# Minibinder design against a Pedobacter phosphopantetheinyl transferase

Target sequence: MRLAGNDIVDLQLAAKESNWMRKGYLQKICSEKEQMLIEESKQPNQLVWLFWSMKEAAYKVHSRKTGQRIYAPASLETTIQTLNPGYSTGFVSVENCIYHTQSKLNGEMIHSLAAPKQSLLKEIEVIISFHQNGIYPDYACTNPHSVSHHGVYLALIYL

Starting binder sequence: DDELEQKILQMIAKFYDMLAKMAGDSPEAQEFANSIYPTLADELEKVADEITPETYPEIAKMFQEMMAEFYPEFLELLKKVRQ

This is the structural model for those sequences.
């Protein structure tokens, strides 16, 4: 069974919706290792939302695969292998399962993909579109494998 | 078997974590570690359907042997970049 997940973050909207610098916030969504990496980062805001989107994408796959839900994002562990301008690779550990990730970044948004198979990430068609009013077209007839939207961004993935 | 495949993938992930820690700030050593993980994960994907409780010990040993072959190459790289 071919499973993939995605998550998109509108970085401007995320900054308005969340103050991750508040005491205790990172402890609820990030592991201790991730918190240390954020403290050391020259772009901590980007890193916070990269970790978040990786976990959300991976959890979509894990929830579909197992039928279970996990409510504690801090218990998911992310690993970033590469972080280049515009692109990141890594994996997420969820309840003894590893999910491979690839992410696209551009300073305005972050889009993360997750899959249980490395080869599946290469086969995913990704369509990201901009919608100034946050009013998205009716995409249901195109039968996307996974859908994510946030703020002005709509992300559709197809297998 | 998904559980047995995941055990091997966890072994690969732990090997990567060890290499990444040893690599420290070295871009060359980090790049080596980053190339090993997808290589081993792709090899695992190729044999995943063959993994059963009966075949698991042999397949797991094969991955341990592949890691054991990469490790000396990594150590030689670390010696070069630290000179």
């Amino acid at each position: 069974m071919r499973l993939a997940g995605n998550d998109i973050v509108d970085l401007q909207l995320a900054a308005k919706e969340s103050n991750w610098m508040r005491k205790g916030y990172l402890q609820k969504i990030c592991s201790e290792k991730e918190q240390m990496l954020i403290e050391e980062s020259k772009q901590p805001n980007q890193l916070v939302w990269l970790f978040w989107s990786m976990k959300e994408a991976a959890y979509k796959v894990h929830s579909r695969k197992t039928g279970q839900r996990i409510y504690a994002p801090a218990s998911l562990e992310t690993t970033i292998q590469t972080l280049n301008p515009g692109y990141s690779t890594g994996f997420v550990s969820v309840e003894n399962c590893i999910y491979h990730t690839q992410s696209k970044l551009n300073g305005e948004m972050i889009h993360s993909l997750a899959a249980p198979k490395q080869s599946l990430l290469k086969e995913i068609e990704v369509i990201i579109s901009f919608h100034q009013n946050g009013i998205y077209p009716d995409y249901a007839c195109t039968n996307p494998h996974s859908v994510s939207h946030h703020g002005v961004y709509l992300a559709l993935i197809y297998l | 078997d998904d559980e047995l495949e995941q055990k091997i993938l966890q072994m690969i992930a732990k090997f990567y974590d060890m290499l990444a820690k040893m690599a420290g700030d070295s871009p060359e050593a980090q790049e080596f570690a980053n190339s090993i993980y997808p290589t081993l994960a792709d090899e695992l994907e190729k044999v995943a359907d063959e993994i059963t409780p009966e075949t698991y010990p042999e397949i797991a040993k094969m991955f341990q042997e592949m890691m054991a072959e990469f490790y000396p190459e990594f150590l030689e790289l670390l010696k070069k970049v630290r000179q």

The site on this phosphopantetheinyl transferase includes strand residues Thr79 to Thr82, Phe91, Cys97, Ile98 and His100. Loops contribute Glu95, Asn96, Pro116 and Lys117, and helices contribute Lys65, Gln118 and Ser119.

The binder is a helical protein of 83 residues that starts without a reliable modelled pose. Each step makes replacements in the template, meaning the best design so far, and is compared with it. All structures and binding effects here are inferred by computation, not observed in experiments.

## Step 1: Tyr37 to Arg

According to the structural model, replacing Tyr37 with Arg in binder helix 2 decreases binding to the target. Neither version docks convincingly, so contacts cannot explain the difference. The template keeps Tyr37.

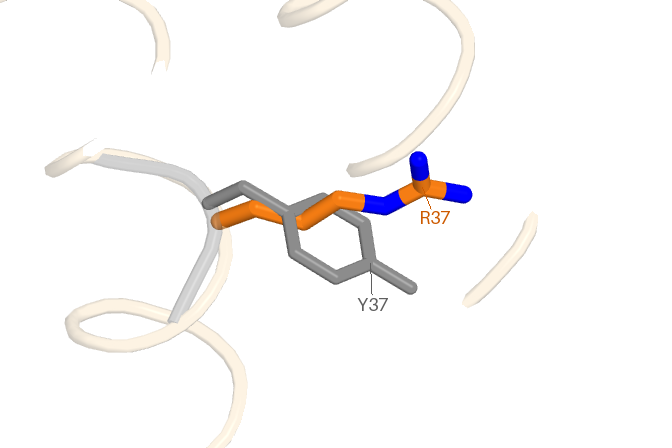
Tyr37 to Arg, with the old binder laid onto the new pose, the old side chain gray and the new one orange; target residues, blue in close-ups, are too distant to appear. The close-ups each come from a single predicted structure, whose polar contacts are dashed; the discussion ignores those that don't recur across predictions.

## Step 2: Pro38 to Ser

With Ser in place of Pro38 in helix 2, the binder's predicted grip on the target tightens greatly. A defined pose emerges, in which Ser38 hydrogen bonds to the target's Gln118 through both backbone and side chain. Proline has no backbone NH or hydroxyl and tends to distort helices, so the gain may reflect both helix geometry and new polar contacts. Ser38 enters the template.

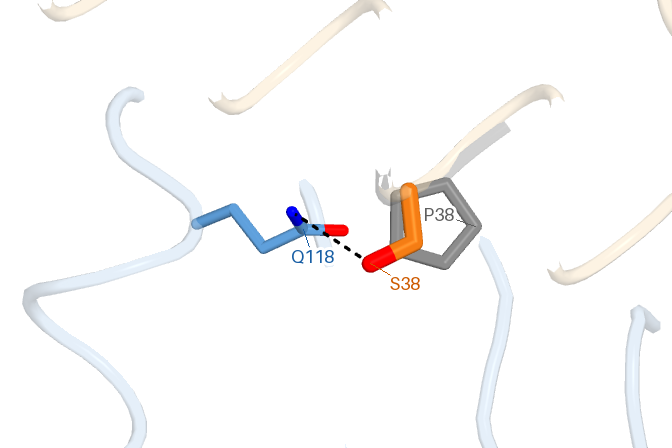
Pro38 to Ser, shown with target Gln118.

## Step 3: Ala13 to Gly

For the Ala13 to Gly variant, the computed verdict is a severely impaired binder. From helix 1, the methyl group of Ala13 rests against the target's Phe91 and Ile98, which glycine only grazes. Removing it probably leaves a gap in this hydrophobic patch, and glycine's flexibility may also weaken the helix. Ala13 stays.

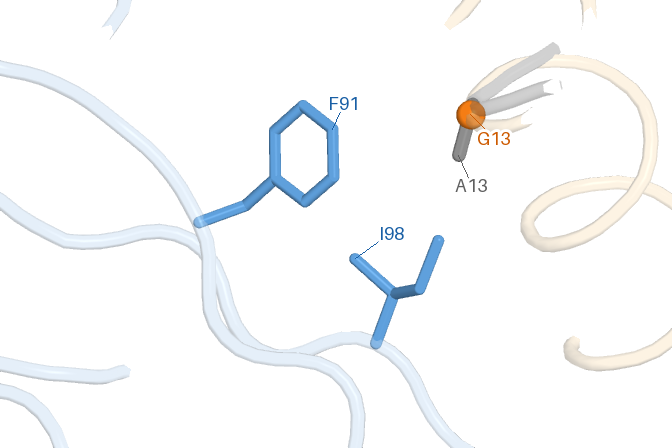
Ala13 to Gly, shown with target Phe91 and Ile98.

## Step 4: Lys14 to Arg and Asp17 to Gln

The model indicates that Lys14 to Arg together with Asp17 to Gln, both in helix 1, increases binding. Position 14 has no lasting target contact with either side chain. Asp17 only brushes the target's Thr79 and Phe91, whereas the longer, neutral Gln17 hydrogen bonds to Thr79 and lies against Phe91. Better reach is a plausible explanation, although neither replacement is tested alone. Both join the template.

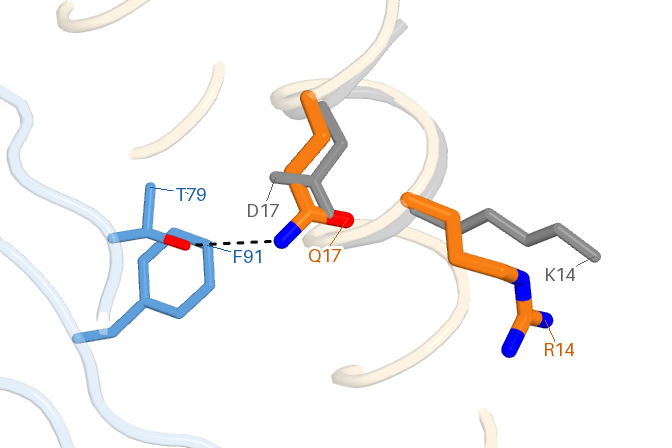
Asp17 to Gln and Lys14 to Arg, shown with target Thr79 and Phe91.

## Step 5: Glu5 to Lys and Ser38 to Arg

The modelled grip of the variant combining Glu5 to Lys and Ser38 to Arg loosens sharply. Glu5, in helix 1, forms a salt bridge with the target's Lys117. Lys5 brings a like charge instead and makes only glancing contact with Pro116 and Lys117. Arg38 retains the backbone hydrogen bond to target Gln118 but loses the one from the serine side chain. Either change could be responsible, and neither is kept.

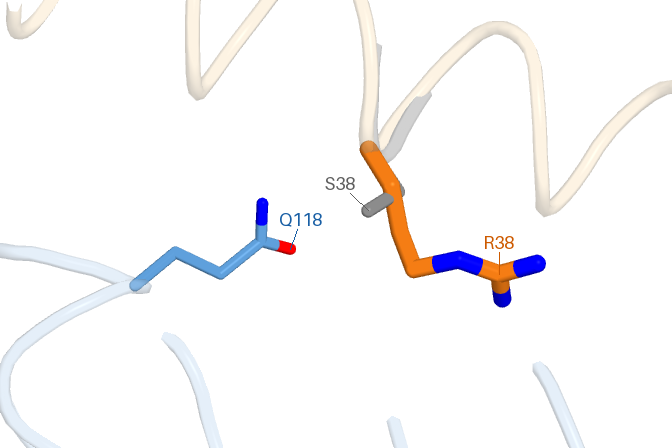
Ser38 to Arg, shown with target Gln118.

## Step 6: Ala41 to Val

The Ala41 to Val variant receives a predicted verdict of a roughly equivalent binder. In helix 2, Ala41 hardly reaches the target's His100 and Gln118, while the larger valine packs against both. Elsewhere, the binder loses Asp2's salt bridge to Lys65, Asn34's hydrogen bond to Thr82 and Ser38's backbone bond to Gln118. These losses may cancel the added packing. The template retains Ala41.

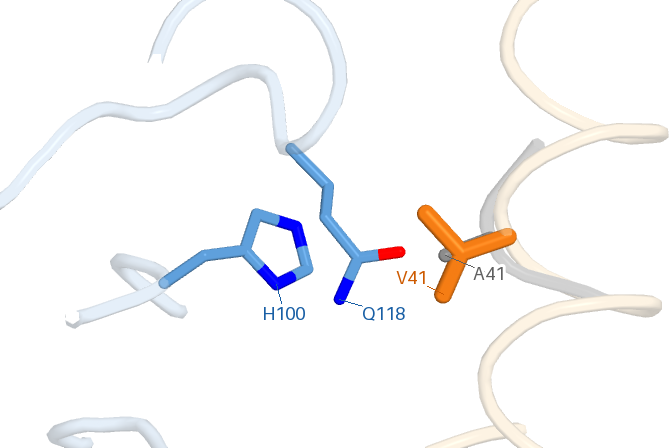
Ala41 to Val, shown with target His100 and Gln118.

## Step 7: Glu73 to Lys

In the structural model, replacing Glu73 with Lys increases binding. Neither side chain at this helix 3 position holds a contact with the target, so the interface does not explain the gain. An indirect effect of reversing a charge on this acidic binder is possible. Lys73 is carried forward.

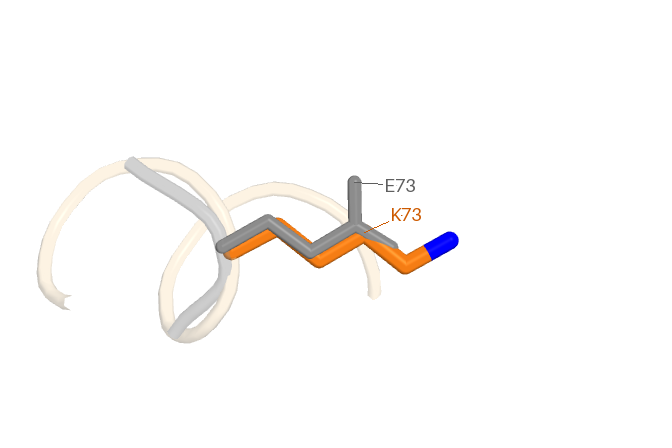
Glu73 to Lys, with no target residue near enough to draw.

## Step 8: Tyr56 to Phe

With Phe replacing Tyr56, the expected grip neither tightens nor loosens appreciably. This helix 3 position makes no persistent target contact before or after, which is consistent with the hydroxyl mattering little. The template is unchanged.

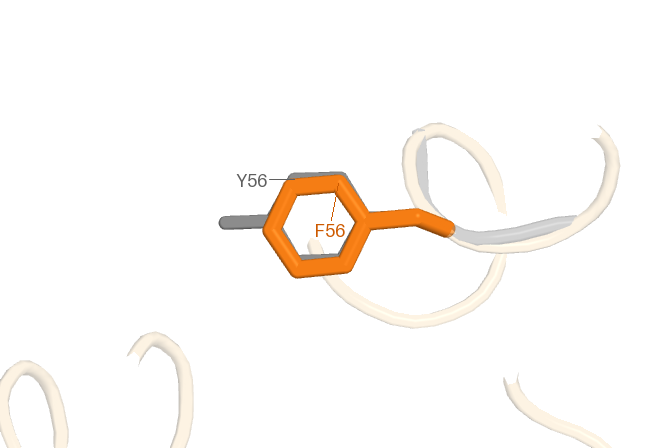
Tyr56 to Phe, with no target residue in drawing range.

## Step 9: Gln6 to Phe and Gln10 to Asp

For Gln6 to Phe paired with Gln10 to Asp, the modelled verdict is a much poorer binder. Both helix 1 glutamines hydrogen bond to the target's backbone: Gln6 at Ile98, while touching Cys97, and Gln10 at Asn96, against which it also packs. Phe6 contacts Asn96, Cys97 and Ile98 but cannot supply the bond, and the shorter Asp10 merely skims Ile98.

Further along the helix, Ala13 loses its packing with target Ile98, and Tyr16 and Gln17 lose their contacts with Thr79. The glutamines may therefore help seat the whole helix. Both stay in the template.

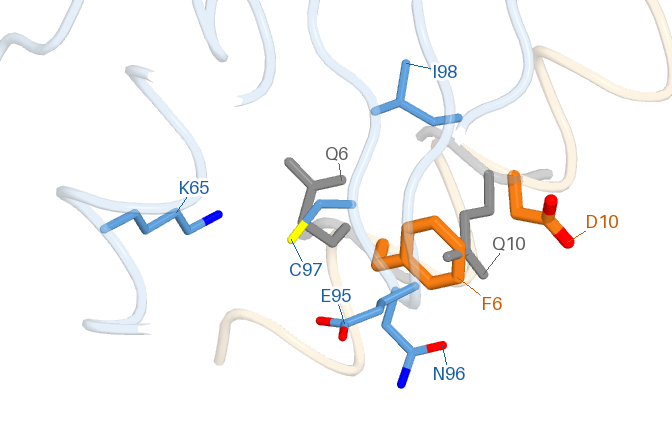
Gln6 to Phe and Gln10 to Asp, shown with target Lys65, Glu95, Asn96, Cys97 and Ile98.

## Step 10: Glu45 to Phe

According to the model, Glu45 to Phe greatly decreases binding. Glu45, in helix 2, lies against the target's Lys117 and hydrogen bonds to the backbone of Gln118 and Ser119 and to the Ser119 side chain. Phenylalanine preserves only the Lys117 packing. The binder's Glu5 also loses its salt bridge to Lys117, and Gln17 its packing with Phe91. The carboxylate appears to be an anchor that a nonpolar ring cannot replace, and Glu45 is retained.

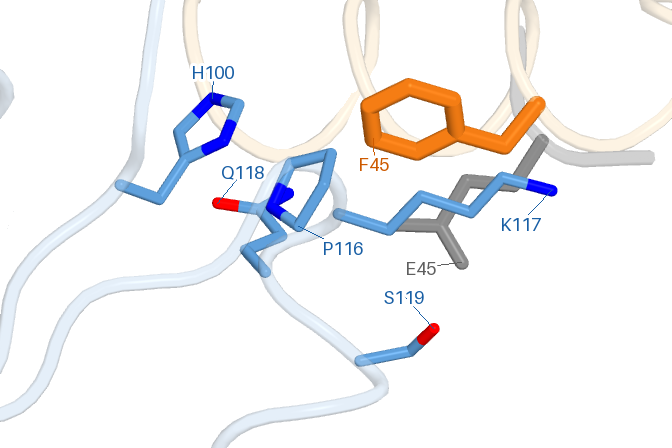
Glu45 to Phe, shown with target His100, Pro116, Lys117, Gln118 and Ser119.

## Step 11: Ala41 to Val

When Ala41 to Val is made in the template that now carries Lys73, the predicted grip stays about the same. Valine again fills in against the target's His100 and Gln118, but this time the binder's Ser38 and Asp42 lose their hydrogen bonds to Gln118. As in step 6, extra bulk seems to trade polar contacts for packing. Ala41 stays.

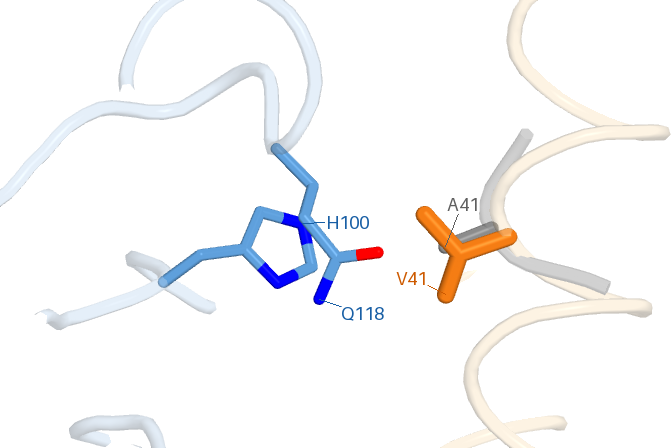
Ala41 to Val, shown beside His100 and Gln118 of the target.

## Step 12: Glu5 to Tyr and Tyr16 to Val

The variant with Glu5 to Tyr and Tyr16 to Val has a computed verdict of a heavily impaired binder. Tyr5 leans on the target's Lys117 but cannot form a salt bridge. In helix 1, the ring of Tyr16 covers target Thr79, Gln81 and Phe91, while the small valine has no stable contact. The binder's Asn34 also loses its hydrogen bond to Thr82. The cost cannot be assigned to either replacement, and neither is adopted.

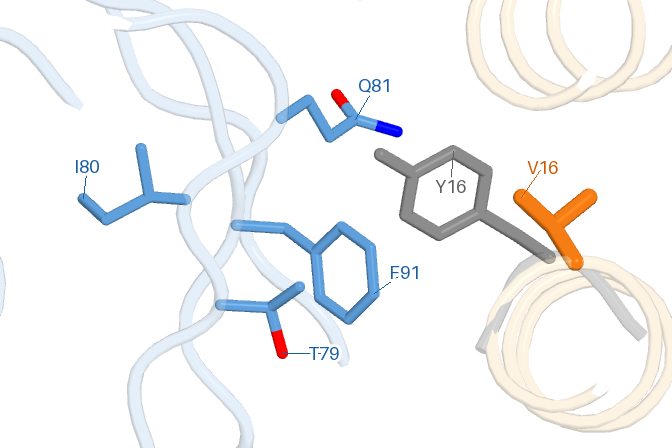
Tyr16 to Val, shown with target Thr79, Ile80, Gln81 and Phe91.

## Step 13: Asp2 to Asn and Tyr16 to Arg

The model suggests that Asp2 to Asn with Tyr16 to Arg greatly decreases binding. The variant no longer has a reliable pose, so its contacts cannot be read. Asparagine removes the charge with which Asp2, at the start of helix 1, pairs with the target's Lys65. Arginine puts a flexible, charged chain where an aromatic ring meets target Thr79, Gln81 and Phe91. Either could matter, and the template keeps Asp2 and Tyr16.

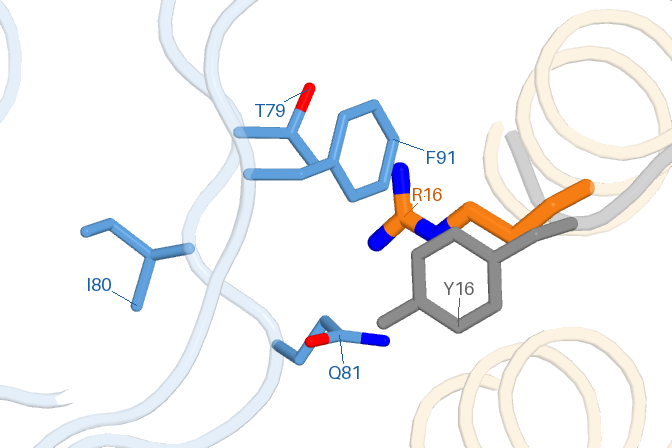
Tyr16 to Arg, shown with target Thr79, Ile80, Gln81 and Phe91.

## Step 14: Gln6 to Leu

The predicted grip of the Gln6 to Leu variant loosens greatly. Leucine still touches the target's Cys97 but has no amide to bond with the Ile98 backbone. The binder's Ala13 and Gln17 also lose their packing with Ile98 and Phe91, respectively. This lone replacement supports the idea that Gln6's hydrogen bond helps position helix 1. Gln6 stays.

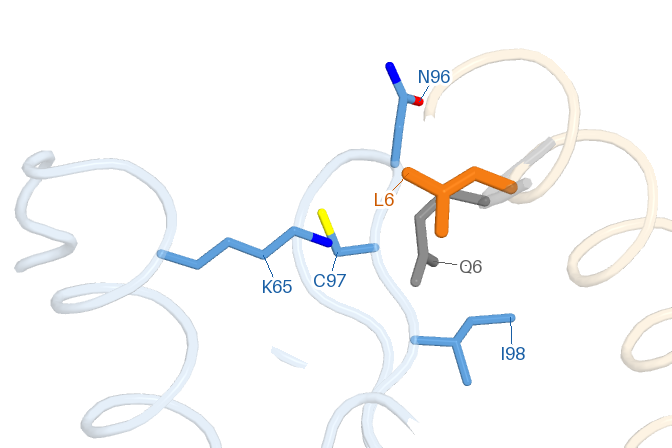
Gln6 to Leu, shown with target Lys65, Asn96, Cys97 and Ile98.

## Step 15: Gln6 to Glu and Glu45 to Phe

For Gln6 to Glu combined with Glu45 to Phe, the predicted verdict is a greatly impaired binder. Glu6 keeps contact with the target's Cys97 and gains a salt bridge to Lys65, but loses the bond to the Ile98 backbone. Phe45 packs against target His100 and Lys117 without glutamate's hydrogen bonds. Also lost are Glu5's salt bridge to Lys117, Gln17's packing with Phe91 and Ser38's backbone bond to Gln118.

Phe45 alone is very costly in step 10, so the effect of Glu6 is uncertain, beyond its failure to rescue the variant. Neither is kept.

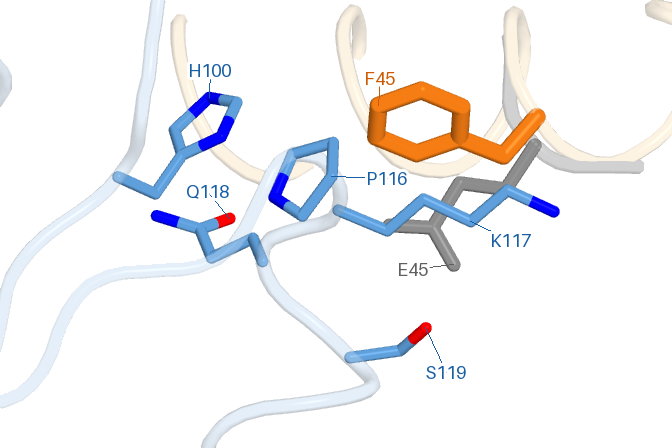
Glu45 to Phe, shown with target His100, Pro116, Lys117, Gln118 and Ser119.

## The final design

The best design overall is the template from step 7, carrying Lys14 to Arg, Asp17 to Gln, Pro38 to Ser and Glu73 to Lys. It has a confidently modelled interface and is predicted to bind far better than the starting binder.

Final binder sequence: DDELEQKILQMIARFYQMLAKMAGDSPEAQEFANSIYSTLADELEKVADEITPETYPEIAKMFQEMMAEFYPKFLELLKKVRQ

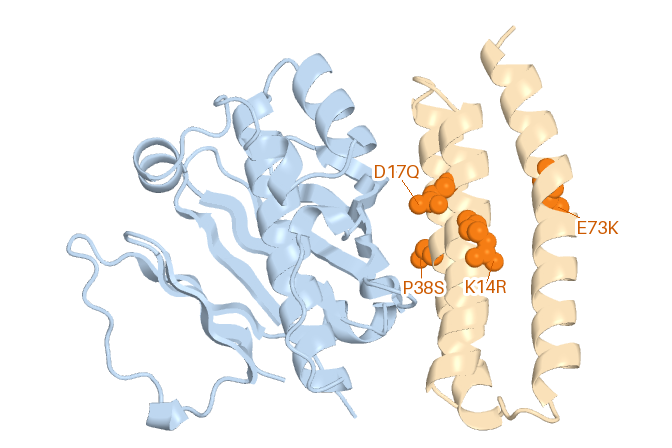
The final complex, with the target pale blue, the binder pale orange and side chains that differ from the start as orange spheres.

## What this target wants from a binder

The predictions favor a nonpolar center bordered by well-placed polar groups. On binder helix 1, Leu9, Ala13 and the aromatic Tyr16 cover the target's strand surface around Phe91, Ile98 and His100. Glutamines at 6, 10 and 17 reach the Ile98 backbone, the Asn96 backbone and Thr79, respectively. Acidic residues at 2 and 5 pair with Lys65 and Lys117.

On helix 2, the models favor a small polar serine at 38 and a glutamate at 45, which together with Asp42 bond to the target's Gln118 and Ser119. Binder Asn34 bonds to Gln81 and Thr82, while Tyr37 packs against Gln81, Phe91 and His100 and bonds to His100. Away from the interface, Lys is favored over Glu at 73 for reasons that remain unclear.

The clearest things to avoid are proline at 38, glycine at 13, and nonpolar side chains in place of Gln6 or Glu45. The evidence for preserving Asp2, Glu5, Gln10 and Tyr16 is less direct, since each is changed only alongside another residue. Added packing that displaces hydrogen bonds brings no predicted gain, as valine at 41 illustrates.